Designing a nanobody against a DUF2225 domain-containing protein

The surface this nanobody covers is mostly helical, with hydrophobic side chains set among polar and charged ones. It belongs to a DUF2225 domain-containing protein from Oxalobacteraceae. All structures and outcomes here are computed predictions, untested by experiment.

Target sequence: MNVERADKFMKILTKSLLLVVLALGGSIQAYAQDDSWGSLNSKAVAQSQQGQFTAAIATEKTALQVLQGTAAPLPLDMAAIMSNLAWLYSTQKQYTEAELFLQRALAIKEKVLGKDNKDVANTLSQLALVYRQNADSMEKRAATILASKSH

Starting nanobody: EVQLVESGGRLVRTGGSLRLSCAASGFTISSYSMGWFRQAPGKEREVVAAISSRGGTTWHADFVKGRFTISRDNAKNTVYLQMNSLKPEDTAVYYCAAIHGEAIPLFEELWSYWGQGTQVTVSS

A model of the two together, with the target as the first chain:
């Protein structure tokens, strides 16, 4: 058990962005910087495909933090993670969070790709869908309130 | 203008192999994440495999693991899907998709560029 445990810890430490204090003498900050945001993004893909949307949100948020902590984060990589987060929040009916991340992603894409770019058009369509979903949610809330008072 | 053109789809026997190609024009794939999707008759389109722009990260759906392999050749501006041990259930139109950046999209709706598809038919 000790050999398998030690090997397991070493692999976790070298490939993981788990923010856990480890007995191997590293700091949480040091181990958080050992994994790439790309590895975290791939993990979130797998989690999303398995329907583990709450876990995928946590993983992709960590990916965004790691990316933002790099010396020169590429804007389109940030926009892609923000778009992923927006759709994840949408699956959880958290439409306000979804709007926030899509608006940030849209702003980045417009600046970098130009307002006529097809990816900007696709992002606008996604944002419009989320606005509609949020409006529908508000209308249902209002209808519920009004029905409770009609008596 | 970004264009993706799939090729290599054909009729093959159960247990056979096939390689699909997706040639890109109007951009260099080196800065794009690439994916393969499929849609069987009467079914929803589903992701088969994806590869990050640098090629260091790949993902394959569980239903194709061990049988299909995504790869990229940036010098030829082409992405591939190697399909081994084909089954009748693999019969579908196969689509190539792309999005700028290293991050692999979690959802089909986030992929901005699509090819027109290539038909793969696996006979029993």
């Amino acid at each position: 058990m000790n050999v398998e445990r030690a090997d397991k810890f070493m692999k976790i430490l070298t490939k993981s962005l788990l923010l856990v204090v480890l007995a191997l003498g590293g700091s949480i900050q040091a181990y958080a910087q050992d994994d790439s945001w790309g590895s975290l993004n791939s993990k979130a893909v797998a989690q999303s495909q398995q329907g583990q949307f709450t876990a995928a949100i946590a993983t992709e948020k960590t990916a965004l933090q790691v990316l933002q902590g790099t010396a020169a984060p590429l804007p389109l990589d940030m926009a892609a993670i923000m778009s992923n987060l927006a759709w994840l929040y949408s699956t959880q009916k958290q439409y306000t969070e979804a709007e926030l991340f899509l608006q940030r992603a849209l702003a980045i894409k417009e600046k970098v790709l130009g307002k006529d770019n097809k990816d900007v058009a696709n992002t606008l369509s996604q944002l419009a869908l989320v606005y509609r979903q949020n409006a529908d949610s508000m209308e249902k809330r209002a209808a519920t309130i009004l029905a409770s008072k009609s008596h | 203008e970004v264009q993706l053109v799939e090729s290599g789809g054909r009729l093959v026997r159960t247990g056979g192999s096939l390689r699909l190609s997706c040639a890109a024009s109007g951009f260099t794939i080196s800065s794009y994440s690439m994916g393969w999707f499929r849609q069987a008759p009467g079914k929803e389109r589903e992701v088969v495999a994806a590869i990050s722009s640098r090629g260091g990260t790949t993902w394959h759906a569980d239903f194709v693991k061990g049988r299909f392999t995504i790869s990229r050749d940036n010098a030829k501006n082409t992405v591939y899907l190697q399909m081994n041990s084909l089954k009748p259930e693999d019969t579908a139109v196969y689509y190539c998709a792309a999005i700028h950046g290293e991050a692999i999209p979690l959802f089909e709706e986030l992929w901005s560029y699509w090819g027109q598809g290539t038909q793969v038919t696996v006979s029993s």

Residues are numbered sequentially along each chain, not by an antibody scheme. At the start, most contacts come from the binder's CDR3 loop, with some from CDR2 and the framework. Every swap is in the binder, and each trial is built on, and compared with, the best design so far.

1. What happens with W59H in CDR2 plus I104S and S112Y in CDR3? Result: predicted binding is greatly reduced. Binder W59 originally lies against target V45, A46 and Q49, binder I104 also meets target V45, and binder S112 hydrogen-bonds to target D119 and N122. The variant cannot be placed reliably, so its contacts are unknown. The starting design stays.

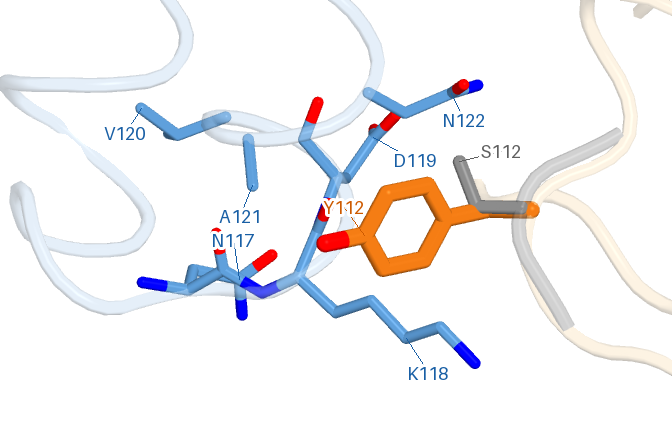
S112Y overlaid on the earlier pose near target K118, D119 and N122, with the old side chain gray, the new one orange and target residues blue. Here and below, any dashes link polar atoms that lie close in one sampled model; the text goes by what most predictions agree on, which may be fewer bonds.

2. How about R54S and T57N in CDR2, with I99V in CDR3? Result: predicted binding is improved, and all three swaps carry forward. Where T57 only grazes target G38 and S42, N57 settles against G38. Neither S54 nor V99 holds a steady contact, and the binder loses L110's contact with target W87 and S112's bond to target N122. The closer fit of N57 may help, but this trial does not isolate it.

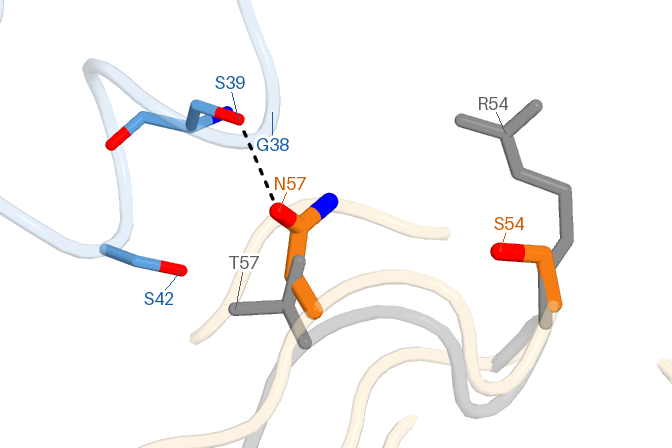
T57N and R54S, shown with target G38, S39 and S42.

3. Does removing a CDR3 charge with E109Q matter? Result: predicted binding is essentially unchanged, and the swap is not kept. Glutamate rests on target W87 and bonds through its backbone to target Q126, whereas glutamine only brushes target N122 and Q126. Both the charge and those contacts seem dispensable.

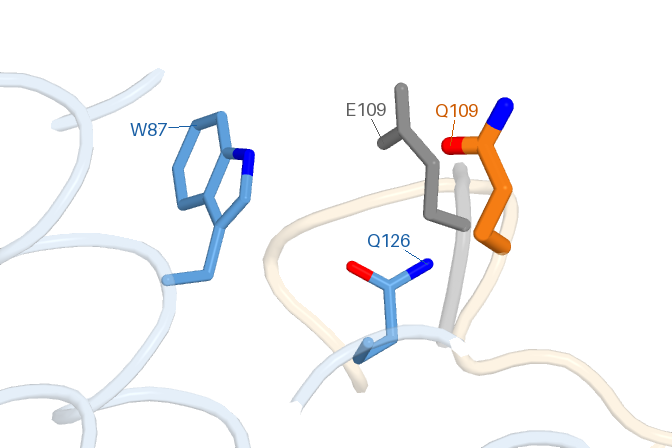
E109Q beside target W87 and Q126.

4. What follows from N57R, E102G and A103F together? Result: a large predicted loss. Beforehand, binder N57 touches target G38, binder E102 and A103 lie against target W37, and the backbone of E102 bonds to target D77. No dependable pose emerges afterward. Glycine may loosen the loop, or the larger side chains may crowd the interface.

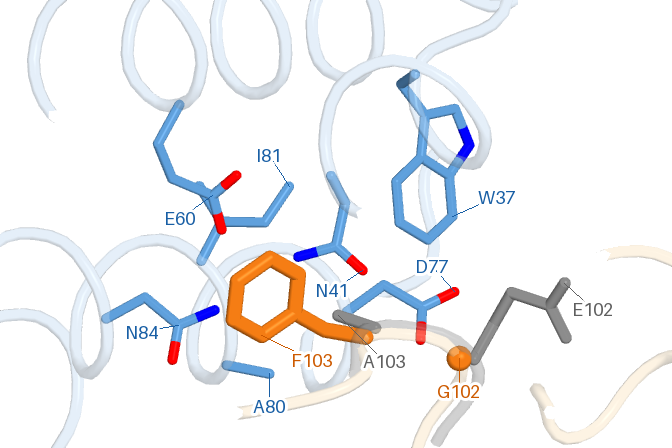
A103F and E102G overlaid on the earlier pose, with target W37, D77 and I81.

5. Suppose CDR3 takes E102R, I104V, L106D and L110F? Result: the variant is predicted to bind far more weakly. All four original residues touch the target, with L106 nestled among target A44, V45, S48, N84 and L88. Burying aspartate's charge in that partly hydrophobic pocket is plausibly costly, though the new pose is too uncertain to show which swap matters.

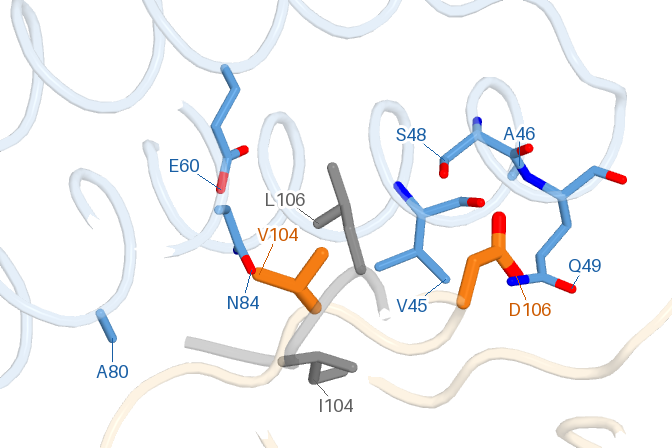
L106D and I104V overlaid on the earlier pose, with target V45, S48, E60 and N84.

6. What do L106F, E109A and Y113D do? Result: predicted binding is sharply reduced. F106 keeps leucine's neighbors and adds target E60 and W87, while D113 turns a packing contact with target K118 into a salt bridge. Against that, A109 gives up target W87 and the bond to target Q126, and binder S112 loses its bond to target D119. Attractive new contacts need not add up to a predicted gain.

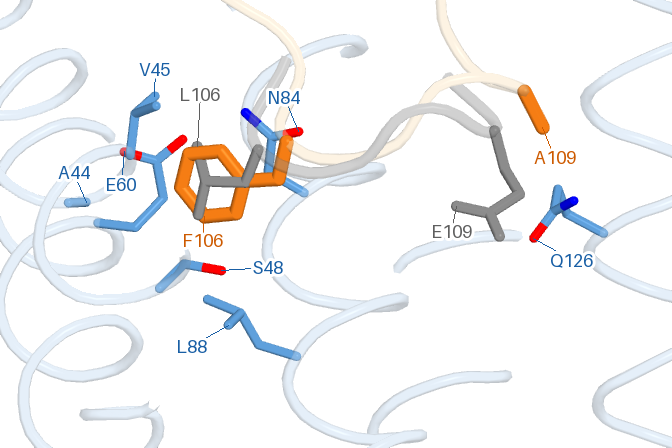
L106F and E109A with target V45, E60, N84, L88 and Q126.

7. How does the loop respond to E102Y, A103R, P105L and L106W? Result: a large loss in predicted binding. The original stretch runs from target W37 and D77 to the pocket around target V45 and N84; the variant has no trustworthy placement. Every swap adds bulk and one removes a rigid proline, so crowding or a changed loop shape could be responsible.

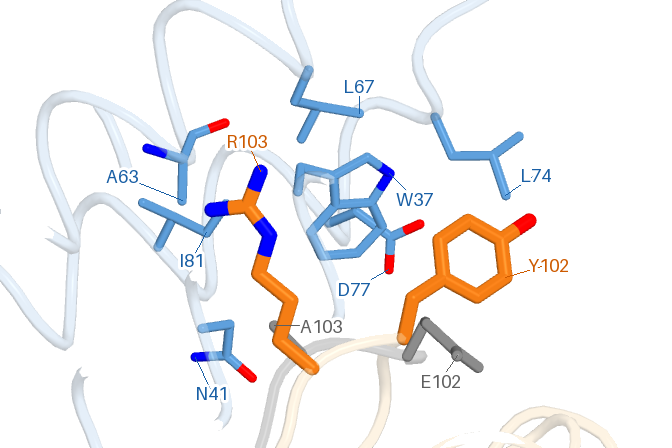
E102Y and A103R overlaid on the earlier pose, near target W37, N41 and D77.

8. What of H100E, L106Y, L110M and S112G? Result: this design is predicted to bind much more weakly. E100 still meets target L76, and M110 adds target A80. However, Y106 lacks leucine's backbone hydrogen bond to target N84, and G112 lacks serine's bonds to target K118 and D119. These losses may outweigh new bonds elsewhere to target Q50 and D77.

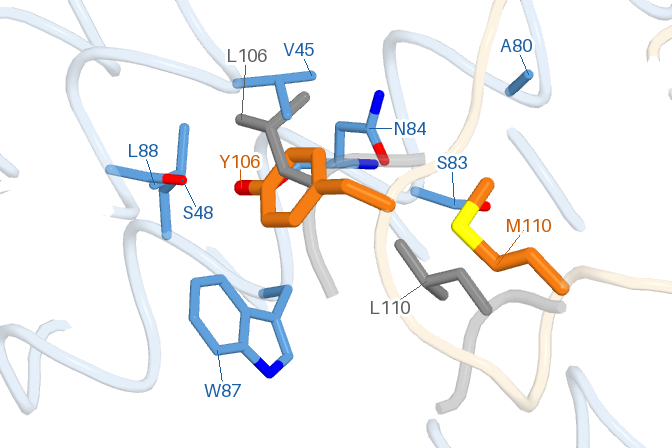
L106Y and L110M among target V45, A80, S83, N84 and W87.

9. What does N57G do alone? Result: predicted binding is reduced. Asparagine's contact with target G38 disappears, and glycine only skims target S42, although binder L110 regains target W87. The asparagine side chain therefore appears useful, either for its contact or because it keeps CDR2 less flexible than glycine does.

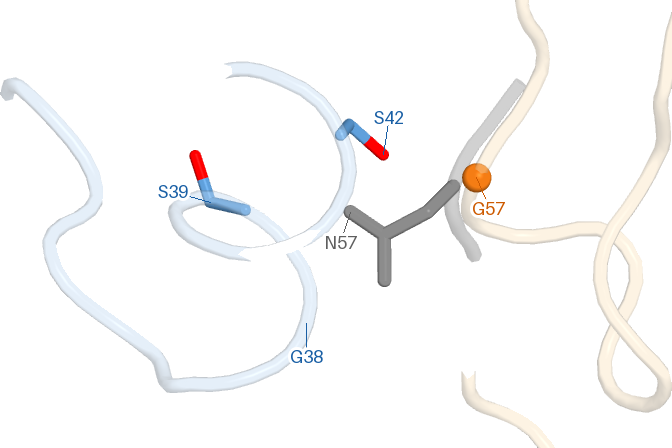
N57G with target G38, S39 and S42.

10. And I104T, which exchanges one branched side chain for another? Result: a large predicted loss. Isoleucine leans on target V45 while its backbone hydrogen-bonds to target N41 and N84. With threonine, the binder adopts a different pose, in which this residue just reaches target Q49. The larger, nonpolar side chain probably helps hold the backbone where those bonds can form.

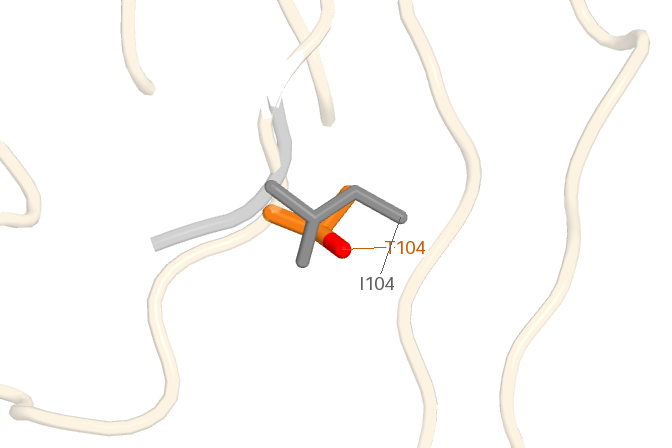
I104T, with the old binder overlaid on the new pose.

11. Where do L106F, L110V and Y113M lead? Result: predicted binding is greatly reduced. Before the swaps, binder L106 fills its pocket, binder L110 lies on target S83 and N84, and binder Y113 meets target K118. The variant's position is too uncertain for contacts to explain the outcome, though it shares L106F with trial 6.

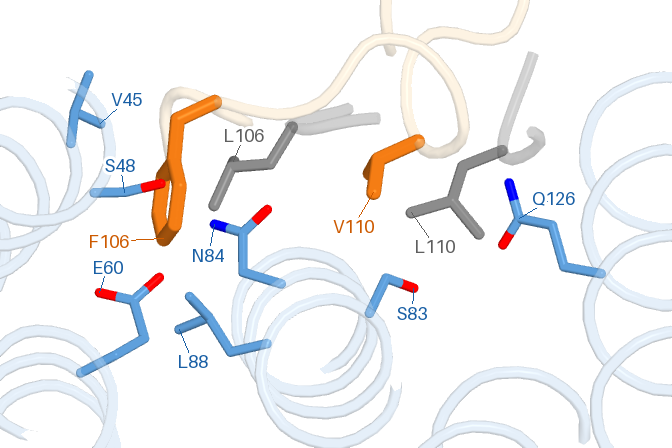
L106F and L110V with target V45, S83, N84 and L88.

12. How do N57W, A103V and L110T fare? Result: the design is predicted to bind more weakly. W57 spreads across target G38, S39 and S42, and V103 extends beyond target W37 to D77, A80 and I81. Meanwhile, T110 leaves target S83 and N84, and binder S112 loses its bonds to target K118 and D119. The added bulk may shift the loop, but the three effects cannot be separated.

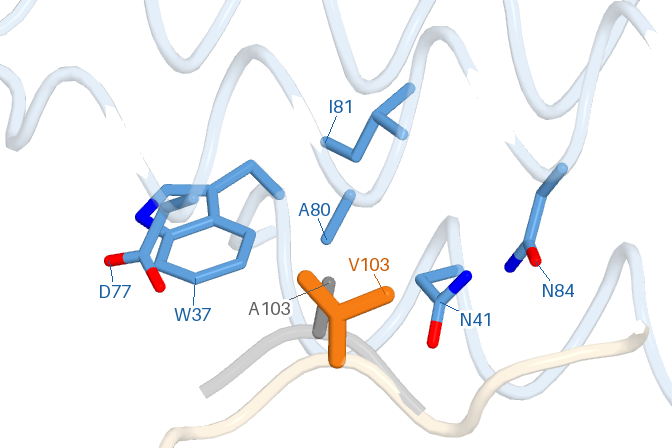
A103V among target W37, D77, A80 and I81.

13. What comes of F107P in CDR3? Result: predicted binding is strongly reduced. Phenylalanine sits on a largely hydrophobic patch formed by target F53, W87, L88 and T91, and the proline variant finds no reliable pose. Proline both removes the aromatic ring and restricts the backbone, so either change could account for the outcome.

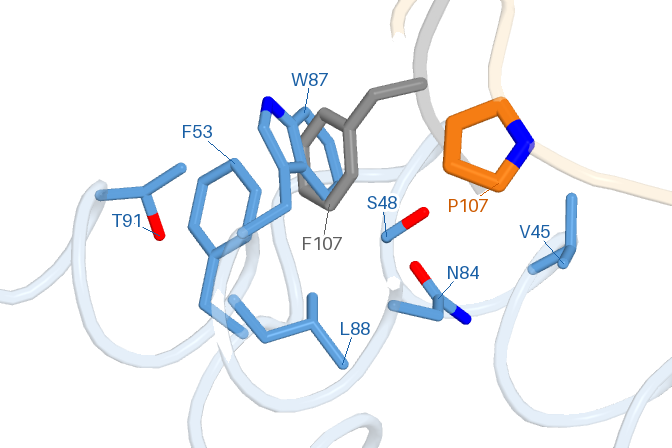
F107P with target F53, W87, L88 and T91.

14. What does L106F do by itself? Result: a large predicted loss. The ring retains leucine's contacts, reaches target E60, and comes with an extra backbone bond to target Q49, so the contacts do not explain the outcome. Perhaps the pocket accepts a ring only with strain. This swap could suffice to explain trials 6 and 11, and a size limit would also fit the tryptophan and tyrosine variants.

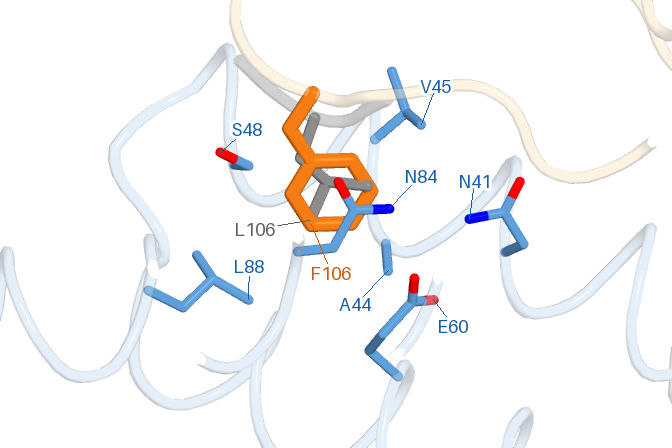
L106F among target A44, V45, S48, E60, N84 and L88.

15. How about its neighbor, with P105S? Result: the variant is predicted to bind far more weakly. Proline makes only glancing contact with target V45 and N84, whereas serine hydrogen-bonds to N84. Other contacts rearrange: despite some additions, binder W59, A103 and L106 lose target A46, W37 and A44, respectively. Proline's likely contribution is to shape the loop.

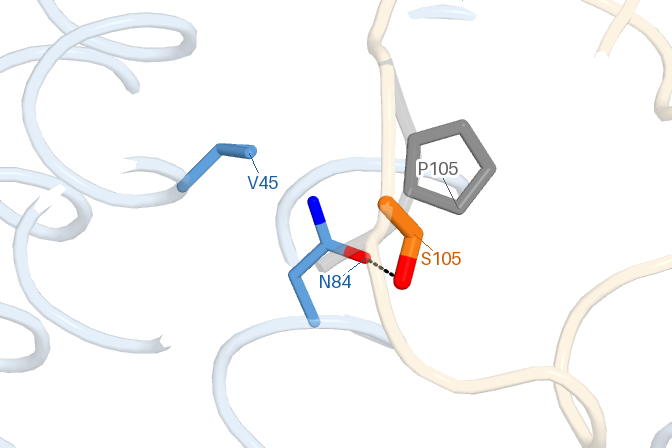
P105S beside target V45 and N84.

16. What happens when L110Q puts an amide in place of leucine? Result: a predicted gain, and the swap is kept. Leucine's packing against target S83 and N84 gives way to light contact with target A80, S83, K109, D119 and Q126. Binder A103 gains a backbone bond to target D77 and contact with target I81, and binder F107 reaches target S83, though binder L106 loses target A44. Glutamine may suit these mostly polar surroundings and let the loop settle.

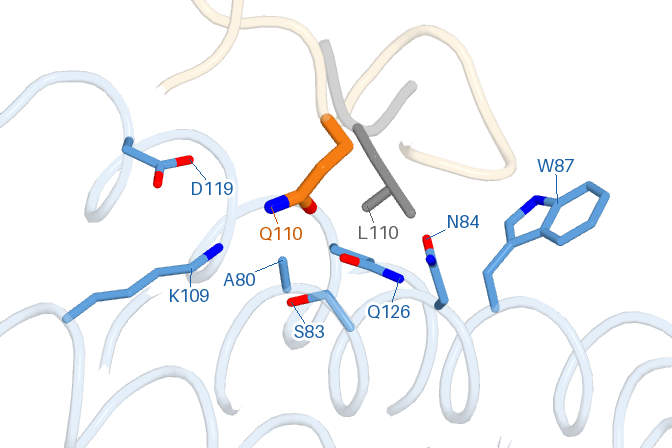
L110Q with target S83, N84, K109, D119 and Q126.

17. What do I29L and M34T in CDR1 do alongside H100R and S112A in CDR3? Result: predicted binding is improved, and all four are kept. The CDR1 positions have no steady target contact before or after. R100 meets target L76 as histidine does, and A112 preserves the backbone bond to target K118. Binder L106 regains target A44 and binder E109 forms a backbone bond to target N122, while the recent contacts with target I81 and S83 lapse. These shifts single out no swap as the cause.

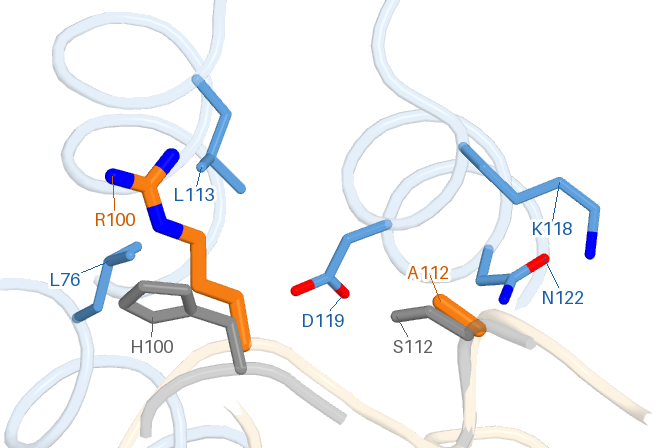
S112A and H100R with target L76, K118, D119 and N122.

The best design overall comes from trial 17 and is predicted to bind far more tightly than the start, with a confidently modelled interface. It carries I29L, M34T, R54S, T57N, I99V, H100R, L110Q and S112A.

Final sequence: EVQLVESGGRLVRTGGSLRLSCAASGFTLSSYSTGWFRQAPGKEREVVAAISSSGGNTWHADFVKGRFTISRDNAKNTVYLQMNSLKPEDTAVYYCAAVRGEAIPLFEEQWAYWGQGTQVTVSS

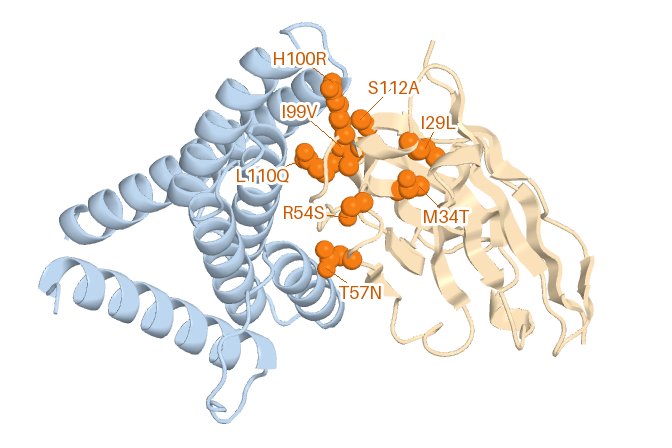
The whole final complex, with the target pale blue, the binder pale orange and side chains that differ from the start as orange spheres.

What, then, does this target want from a binder? The predictions favor an intact CDR3 core: hydrophobic I104 against target V45, rigid P105, aliphatic L106 between target V45 and L88, and aromatic F107 on target W87. Around that core, the loop's backbone hydrogen-bonds to target N41, D77, N84, K118 and N122. Binder E102 and the small A103 cover target W37, and binder W59 covers target V45, A46 and Q49, though none of those three binder positions is tested alone.

Toward the edges, the predictions favor amides: binder N57 by target G38 and S39, and binder Q110, which ends up hydrogen-bonded to target D119. Binder position 109 accepts glutamate or glutamine, while R100 and A112 are supported only as part of a group. The predictions argue against an aromatic ring at binder position 106, a small polar residue at 104 or 105, proline at 107 and glycine at 57. Extra contacts alone are a poor reason to disturb the core.